The target is a DRTGG domain-containing protein from the PVC group, and the binder is a minibinder of 76 residues. Everything below, structures and binding effects alike, is computed rather than measured, and could be wrong.

Target sequence: MNLNHLLESARSETLWSTPDLGRAEVRHVIASDLMSDVLMVDIDHPLLLTSLVSDQALRTAHVVGAAGVLIANGKTPPDDMLDLARELGIPLARTPLSKFDAAVALGKALGK

Starting design: QNFKNKKDVYKRMKELRKAMLKAHKNGSEKEAEVALKVLDDLYEGSKKFGIDKLGELVIAWKEDFVRRIAEKKANQ

Predicted complex (target, then binder):
Amino acid sequence: MNLNHLLESARSETLWSTPDLGRAEVRHVIASDLMSDVLMVDIDHPLLLTSLVSDQALRTAHVVGAAGVLIANGKTPPDDMLDLARELGIPLARTPLSKFDAAVALGKALGK
Amino acid sequence: QNFKNKKDVYKRMKELRKAMLKAHKNGSEKEAEVALKVLDDLYEGSKKFGIDKLGELVIAWKEDFVRRIAEKKANQ
């Protein structure tokens, strides 16, 4: 599924992206606040759904080759997190949904 | 490993996941040494270019990785 379409299913606001990155195919979501677990998941190009508003989430997303990061609970990432997203080339979005409700919406969109 | 800029460090970071997953899946000391070398390179790169918070994160990643490898070896 197209990343932009998947993000729309979870009531997402895109904070930074590009047209090419937004058209990337996404087949999997990782929902976690424990980045050490995210590092060890053998899934290609996941959307990372997390409540963390920190550089840690983006650096982990970079290592695992994530298609993007979605921040739950209506949190606003600080400007330095946005700057890092641009620097690493990782789309960053936010949703007002809880992590659980966002995961359910994303799962339904992916035919889970 | 001789990093010329931040982009070289970021490229090396993408090698980390493959090395860690391979070492963990196979339970191999040689492959664990490869992943540890990548982590050490990333630490040195973070210091060389002043990449904010990466050094601390790499230390945490290394500690977690060593713990996972030791646990897998103990269960063999």

In the model, two binder helices, the first and the third, lie against the target. Helix 1 runs over a largely greasy strip, its M13, L16, M20 and L21 meeting target residues such as V63 and M40. Its R17 side chain hydrogen-bonds to the target's backbone at V41, I43 and V64, while Y10 and K6 reach target E87 near one edge. Helix 3 sets W61 against target L39, R59 and V63, and R68 forms a salt bridge with target D37. This design is the first incumbent, and each trial below changes whichever design is the incumbent at that point.

What happens if the starting design takes M13→H/R17→M/K53→Y? The combination is predicted to be strongly deleterious, so the incumbent stays. M13 and R17 sit mid-helix 1, where M13 covers target H62 and V63; K53, at the start of helix 3, only grazes target D55. With the swaps in, the model finds no placement it trusts, so the new contacts can't be read. One likely factor is that methionine cannot make the hydrogen bonds R17 gives the target's backbone.

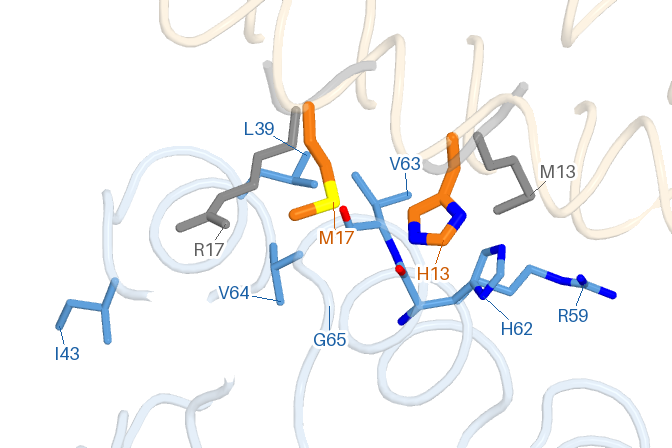
Binder swaps R17→M and M13→H laid onto the earlier design's pose, near target L39, H62, V63 and V64, with old side chains gray, new ones orange and target residues blue. In every panel, a dashed line is a polar contact in that particular model; the text follows the consensus of the predictions, so the two can differ.

Now keep a positive charge at 17 and shorten its neighbor: K14→S/R17→K. How does that pair fare? By the model it is less likely to bind, a plain step down, and the incumbent is kept. K17 holds every contact R17 had, including the bonds to the target's backbone. S14 loses K14's contact with target H62, perhaps simply because serine is shorter. Around it, Y10's backbone gives up its hydrogen bond to H62 and M13 leaves that residue too.

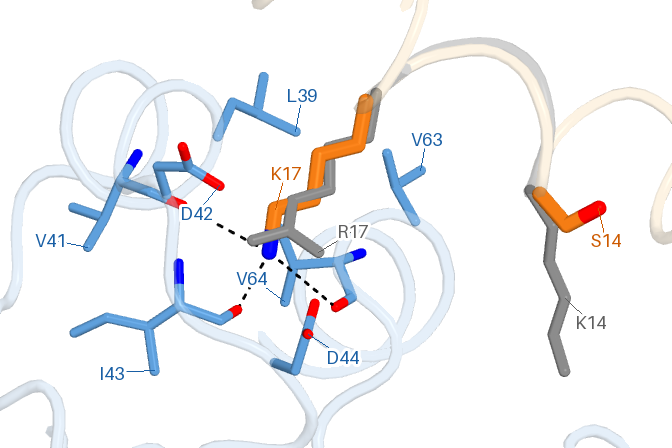
Binder swaps R17→K and K14→S, with target V41, I43, V63 and V64 among the residues drawn.

Next come three swaps at residues facing the target's greasy patch: M20→V/H24→Y/W61→Y. Better or worse? The modelled interaction gets much stronger, and all three are carried into a new incumbent. On helix 1, V20 touches target L39 as well as M40, and Y24 still covers M40 as H24 did. On helix 3, Y61 trades W61's contacts with target R59 and V63 for M35 and S36, keeps L39, and adds a hydrogen bond to T60. Tyrosine's mix of ring and hydroxyl may suit this mixed surface, but the trial cannot say which swap matters most.

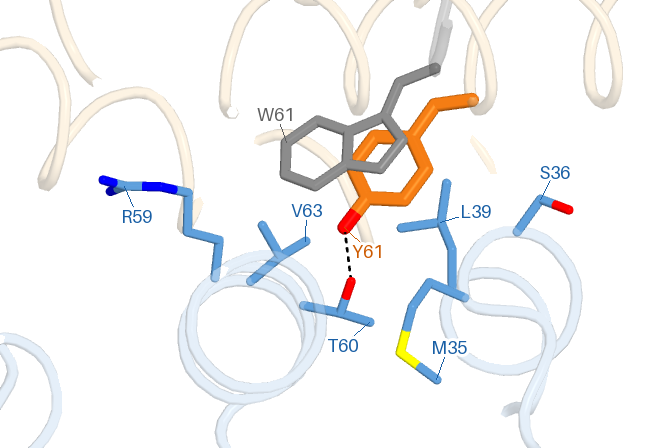
Binder swap W61→Y beside target M35, S36, L39 and T60.

What does Y10→D/K53→Q do to this incumbent? It is predicted to be deleterious by a wide margin, and neither swap is kept. Y10, near the start of helix 1, had rested on target E87 and L88 and hydrogen-bonded to E87; D10 only brushes H62. Aspartate also carries the same charge as E87, a plausible reason for the lost contact. Q53 touches target D55 and Q56 only lightly, and K14, L16 and D52 each lose a contact elsewhere.

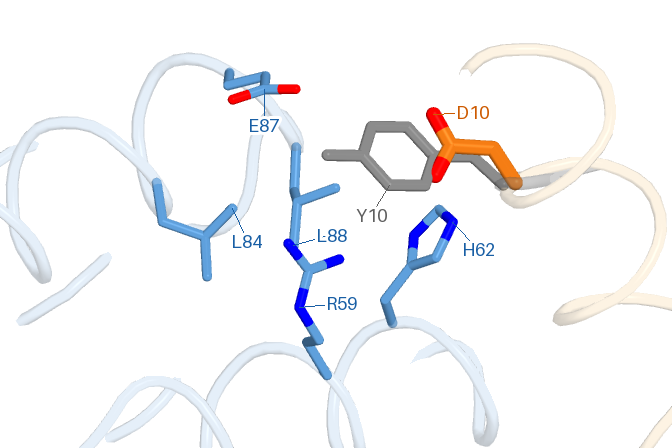
Binder swap Y10→D near target H62, E87 and L88.

Suppose instead that the start of helix 3 becomes more acidic, with D52→E/K53→D. Does the model approve? No: the pair is far less likely to bind, and the incumbent stands. E52 behaves much like D52, its backbone still hydrogen-bonded to target R59 and its charge still close to that of target D55. D53 is the clearer change, replacing a lysine that lay against D55 with a second negative charge there, which probably repels. Y10 also shifts from target H62 and E87 to R59.

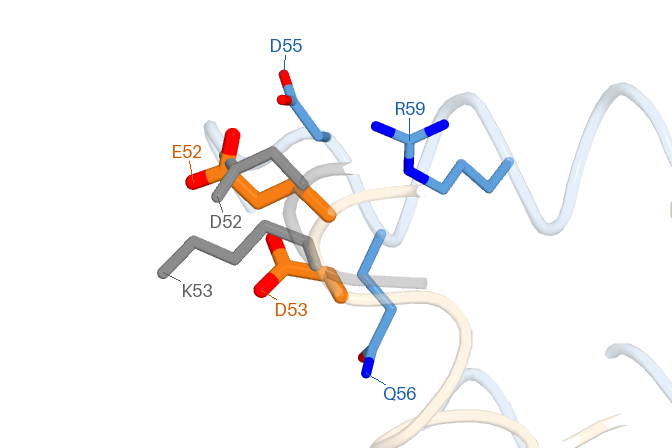
Binder swaps K53→D and D52→E near target D55, Q56 and R59.

And if helix 3 takes D52→Y/L57→N? The modelled interaction becomes much weaker, and the incumbent remains. The model cannot place this variant with confidence, so only the old contacts are informative: D52's backbone bonded to target R59, and L57, one turn or so further on, lay against target Q56. Swapping greasy leucine for polar asparagine may cost some of that packing, though Y52 could equally be to blame.

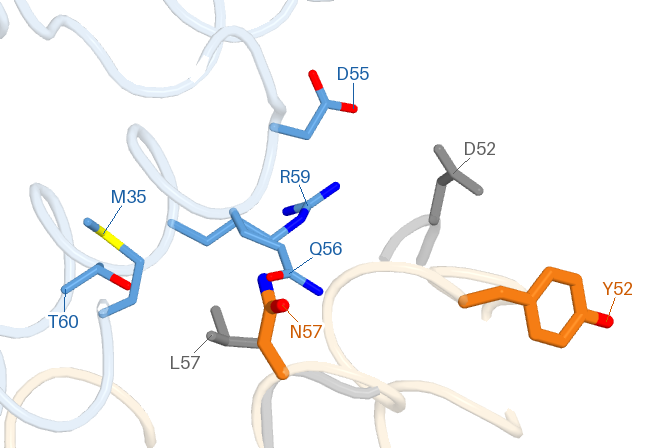
Binder swaps L57→N and D52→Y laid onto the earlier design's pose, near target D55, Q56 and R59.

Try Q1→M/Y10→Q/R17→Q, which puts two glutamines on helix 1. What follows? The trio is predicted to be beneficial, a plain gain, and becomes the incumbent. The loop residue at 1 has no steady contact before or after. Q10 touches target H62, E87 and L88 far more lightly than Y10 did. Q17 still lies on target L39 and V64, and its side chain hydrogen-bonds to the backbone of L39 and V41, where R17 had reached V41, I43 and V64. Fewer contacts would not suggest a gain, so the contacts leave this result unexplained.

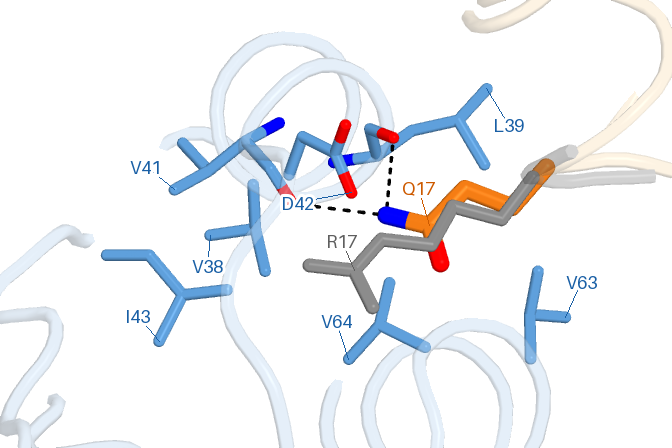
Binder swap R17→Q near target L39, V41, I43 and V64.

With glutamine now at 17, what does K14→H/Q17→L/V20→L bring? A large predicted loss, so none of the three is kept. The pose is no longer reliable. Before the swaps, K14 covered target H62, Q17 bonded to the target's backbone, and V20 sat on L39 and M40. Leucine at 17 is greasy enough for L39 and V64 but has nothing to offer the backbone, which may be part of the trouble.

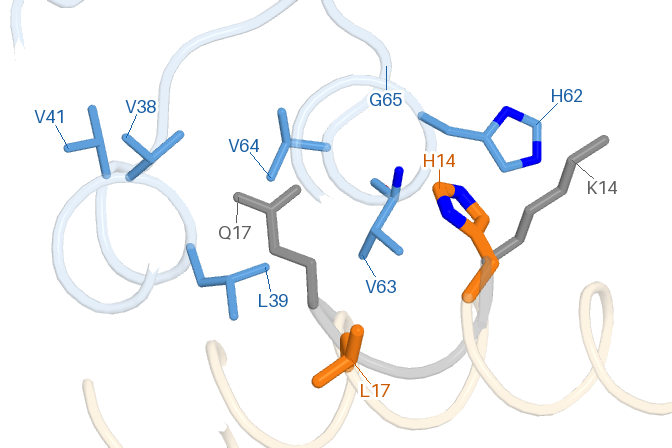
Binder swaps Q17→L and K14→H near target L39, V41, H62 and V64.

What if helix 1 goes back to its original residues at three positions, Q10→Y/Q17→R/V20→M? The model rates this far less likely to bind, and the incumbent holds. Yet the contacts at the swapped positions look rich: Y10 recovers its bonds to target H62 and E87, R17 reaches the backbone of L39, V41, I43 and V64, and M20 covers the same L39 and M40 as V20. The losses are elsewhere, where L16 leaves L39 and Y61 leaves M35. They may contribute, but they hardly account for so large a drop.

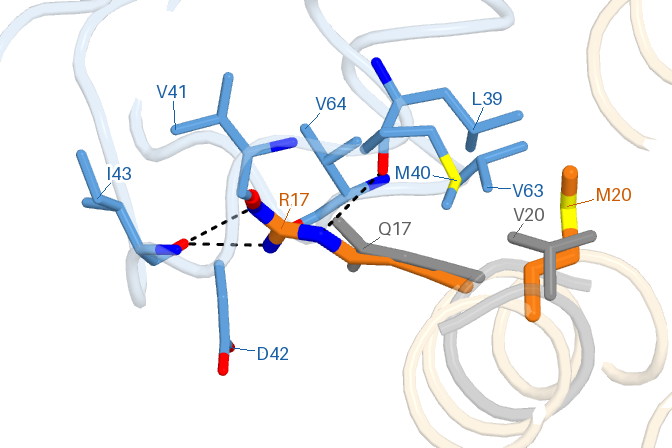
Binder swaps Q17→R and V20→M near target L39, M40, V41 and V64.

Turn to the far end of helix 3, with D64→G/R68→M. What is the verdict? Strongly deleterious, by prediction, and the incumbent is unchanged. D64 had touched target S36 while sitting uncomfortably near the like charge of D37; R68 had paired with D37 and covered M40. No trustworthy pose remains. Methionine could still meet M40, but it has no charge to pair with D37, a likely cost.

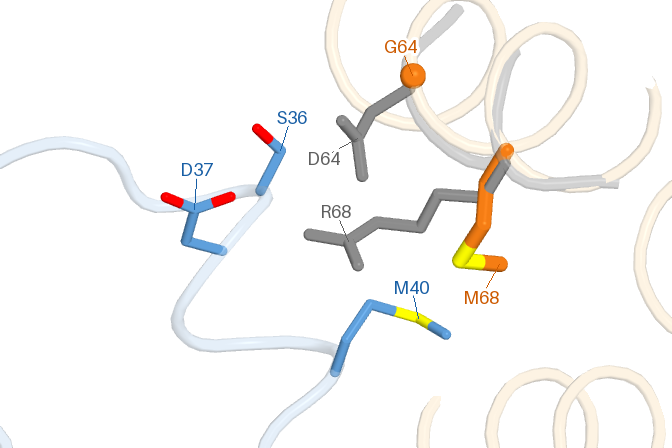
Binder swaps D64→G and R68→M laid onto the earlier design's pose, near target S36, D37 and M40.

How about A32→I/K53→S, one swap on helix 2 and one on helix 3? The modelled interaction gets stronger, by a plain amount, and both swaps join the incumbent. Residue 32 has no steady contact with the target either way. At 53 the backbone hydrogen bond to target Q56 survives, and S53 adds a hydrogen bond to R59. Q10 also gains one to E87. Removing lysine's positive charge from beside R59 may help, although I32 could be contributing in ways the contacts don't show.

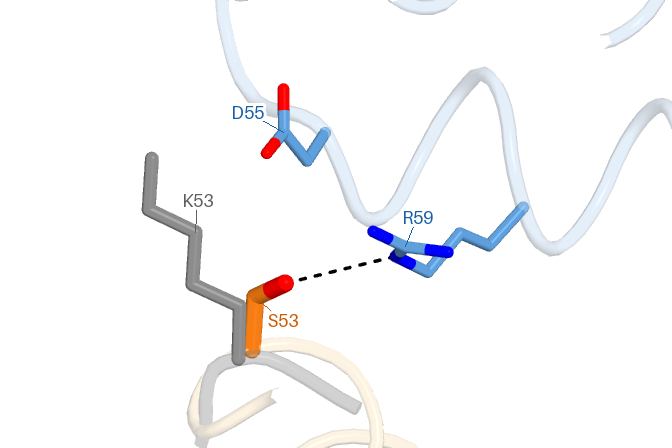
Binder swap K53→S near target D55 and R59.

Consider L21→F/S53→K/E56→S, which restores lysine at 53. Where does it land? Far below the incumbent by the model's estimate, so it goes no further. On helix 1, F21 keeps L21's contacts with target M40 and D42 and adds V41. On helix 3, S56 gains a hydrogen bond to Q56, but K53 loses the one S53 made to R59. Q10 also loses its bonds to H62 and E87. Local gains thus sit beside losses elsewhere, and the trial doesn't separate the three swaps.

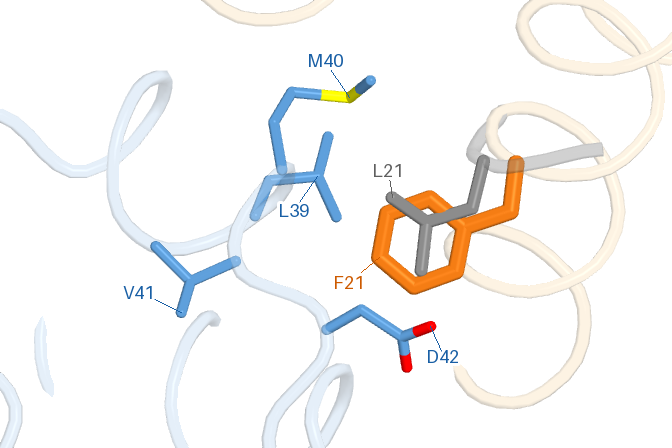
Binder swap L21→F near target L39, M40, V41 and D42.

What comes of I51→F/R68→Q, a larger ring in the loop before helix 3 and a neutral side chain near its far end? A plainly weaker predicted interaction, and the incumbent stays. F51 rests on target R59, which I51 only grazed, but S53 loses its hydrogen bond to that same R59. Q68 is polar yet uncharged, so the salt bridge with D37 disappears, and its hold on M40 is slight. That lost charge pairing is a reasonable suspect.

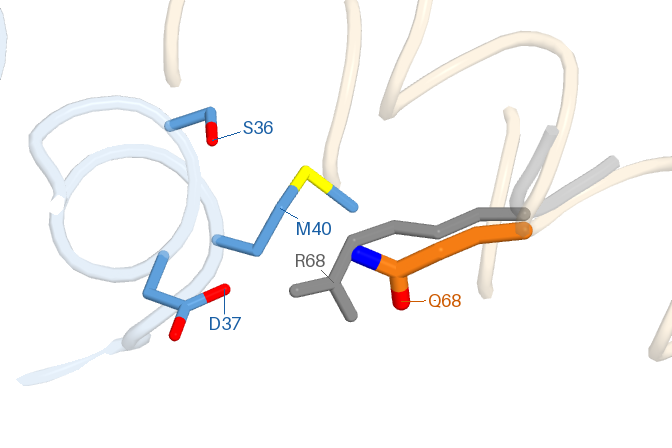
Binder swap R68→Q near target S36, D37 and M40.

Back on helix 1, what does Q17→V/V20→M do? It is predicted to be deleterious, and heavily so; the incumbent survives. The model gives no dependable placement. Valine at 17, like any purely greasy side chain, cannot replace Q17's hydrogen bonds to the backbone of target L39 and V41. M20 is present as well, so the blame can't be assigned to either swap alone.

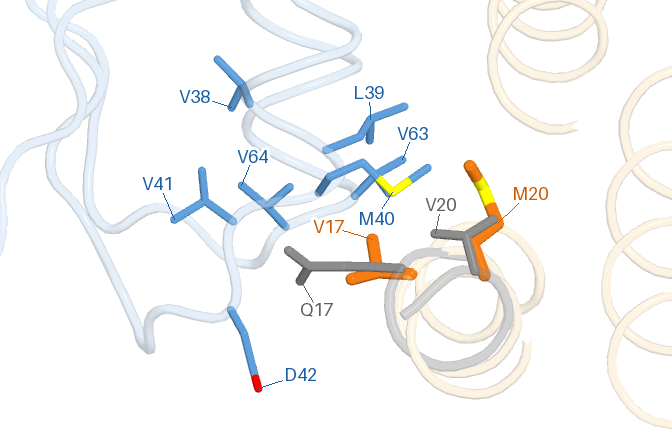
Binder swaps Q17→V and V20→M near target L39, M40, V41 and V64.

Does an acid at 17 work, in Q17→E/I51→A/L54→I? The model says this is much less likely to bind, and the incumbent is retained. Again the pose is unreliable. Glutamate is close to glutamine in size, but it would bring a negative charge beside target L39 and V64, a plausible problem. L54, which had rested on target R59, and the loop residue I51 change too, so the cause stays open.

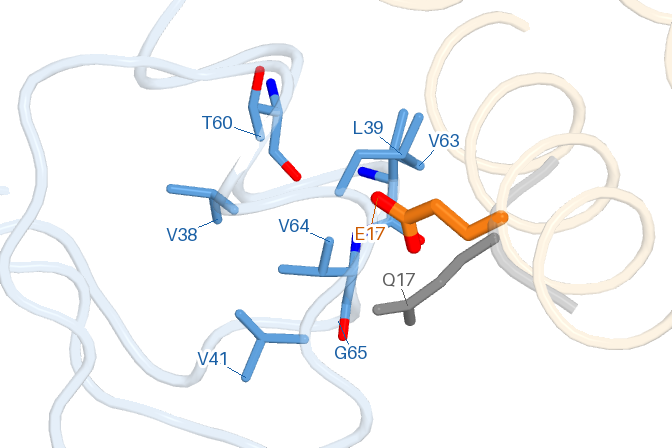
Binder swap Q17→E laid onto the earlier design's pose, near target L39, V41, V63 and V64.

What if two greasy residues in the middle of helix 1 become large aromatics, M13→Y/L16→W? The predicted interaction weakens greatly, leaving the incumbent in place. M13 had covered target R59, H62 and V63, and L16 had lain on L39 and V63. The model can no longer settle the binder on the site. Both newcomers are bulkier than what they replace, so crowding is a fair guess.

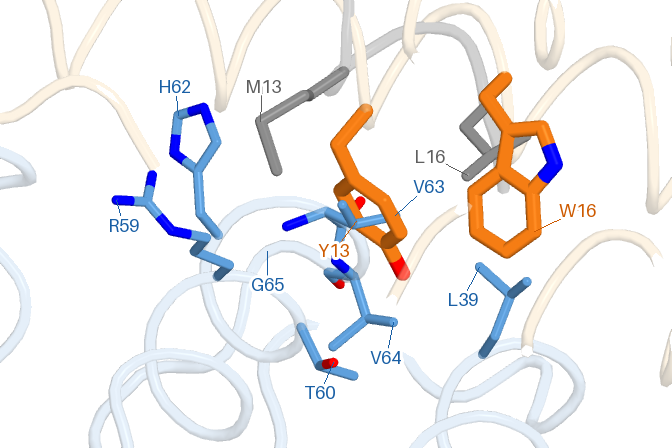
Binder swaps M13→Y and L16→W laid onto the earlier design's pose, near target L39, R59, H62 and V63.

Phenylalanine at two helix 1 positions, Q10→F/V20→F: what does the model make of it? It predicts a plain loss, and the incumbent is kept. F10 holds the backbone hydrogen bond to target H62 and spreads over H62, E87 and L88, but it cannot make Q10's hydrogen bond to E87. F20 covers the same L39 and M40 as V20. Meanwhile L16 leaves L39, Y61 leaves M35, and S53's backbone loses its bond to Q56. Perhaps the larger rings push neighbors out of place.

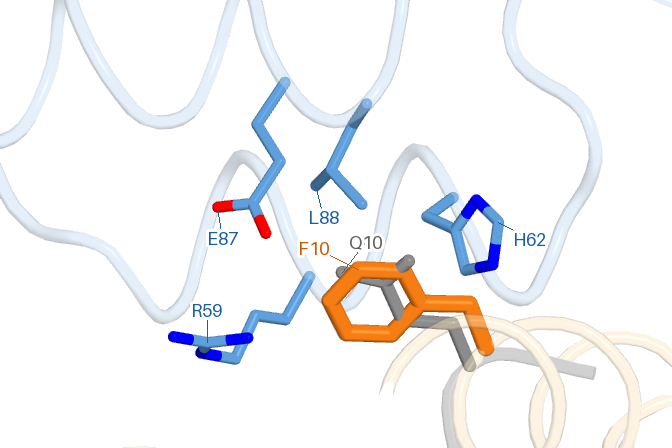
Binder swap Q10→F near target R59, H62, E87 and L88.

What about K14→S/L16→E/S53→H, spread over both binding helices? A large predicted loss, with nothing carried forward. L16 had been lying on target L39 and V63, and a charged glutamate is a poor match for those greasy side chains. That is a likely contributor, but S14 and H53 also change contact positions, and no reliable pose is left to compare.

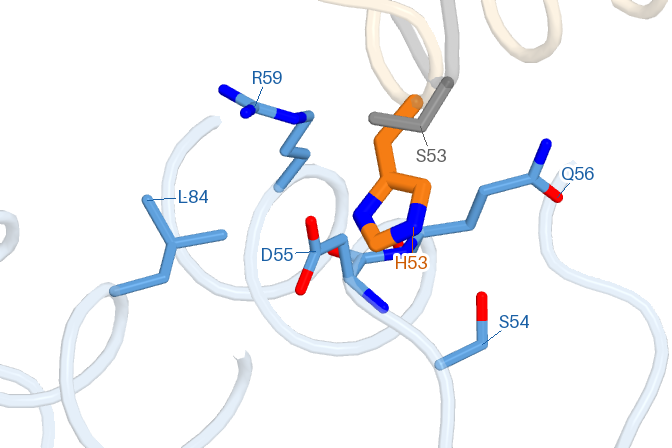
Binder swap S53→H laid onto the earlier design's pose, near target D55, Q56 and R59.

Finally, how does K14→I/L21→F/R68→Y turn out? Strongly deleterious in the prediction, so the incumbent stands. The binder again has no dependable placement. Tyrosine at 68 could offer a ring to target M40 but no positive charge to D37, which may matter. The swaps at 14, which had covered H62, and at 21, which had met M40 and D42, may share the blame.

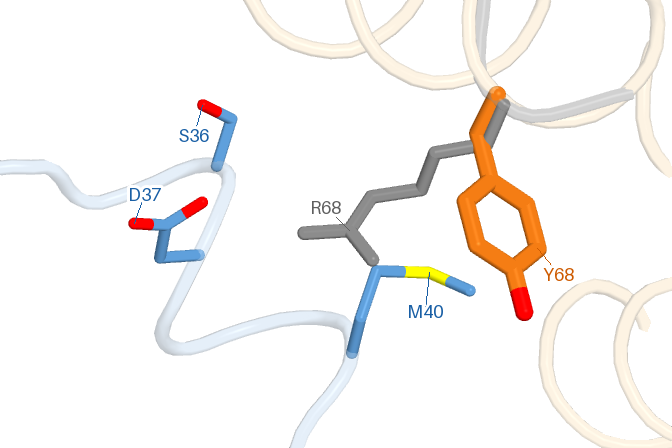
Binder swap R68→Y laid onto the earlier design's pose, near target S36, D37 and M40.

The last incumbent is therefore the best design overall. It carries Q1→M/Y10→Q/R17→Q/M20→V/H24→Y/A32→I/K53→S/W61→Y, and the model rates it far more likely to bind than the starting design.

Final design: MNFKNKKDVQKRMKELQKAVLKAYKNGSEKEIEVALKVLDDLYEGSKKFGIDSLGELVIAYKEDFVRRIAEKKANQ

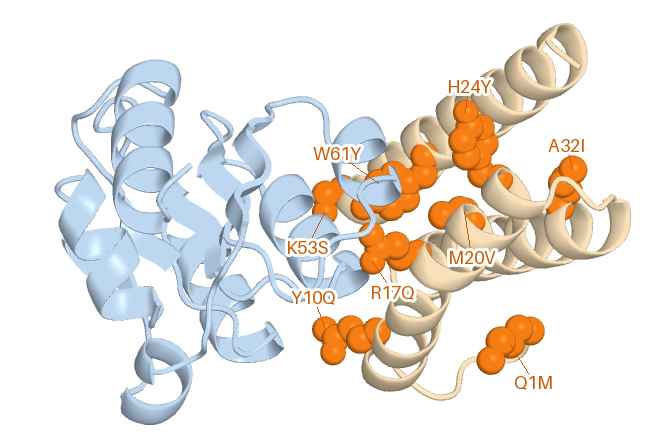
The whole final complex, with the target pale blue, the binder pale orange and the side chains that differ from the start shown as orange spheres.

What, then, does this target want from a binder? The predictions favor a greasy face on helix 1: M13 and L16 over target R59, H62, V63 and L39, then V20, L21 and Y24 over L39, M40 and D42. Large aromatics at 13 and 16 together, or an acid at 16 among other swaps, go with heavy predicted losses. At 20, valine belongs to the best design, while every trial that replaces it fares worse, always in company with other swaps.

Position 17 seems to need a side chain that can hydrogen-bond to the target's backbone. Glutamine sits in the best design, and arginine and lysine make such bonds too; methionine, leucine, valine and glutamate all appear in trials with large predicted losses. At 10, neutral glutamine is favored, and an acid facing E87 looks unwise.

On helix 3, the predictions favor small, polar S53 near Q56 and R59, Y61 among M35, S36, L39 and T60, and a positive R68 to pair with D37. Each trial that removes R68's charge is predicted to do worse, though never with that swap alone. The broader caution is that more contact at one position doesn't guarantee a better prediction: several swaps gain touch locally while their neighbors lose it.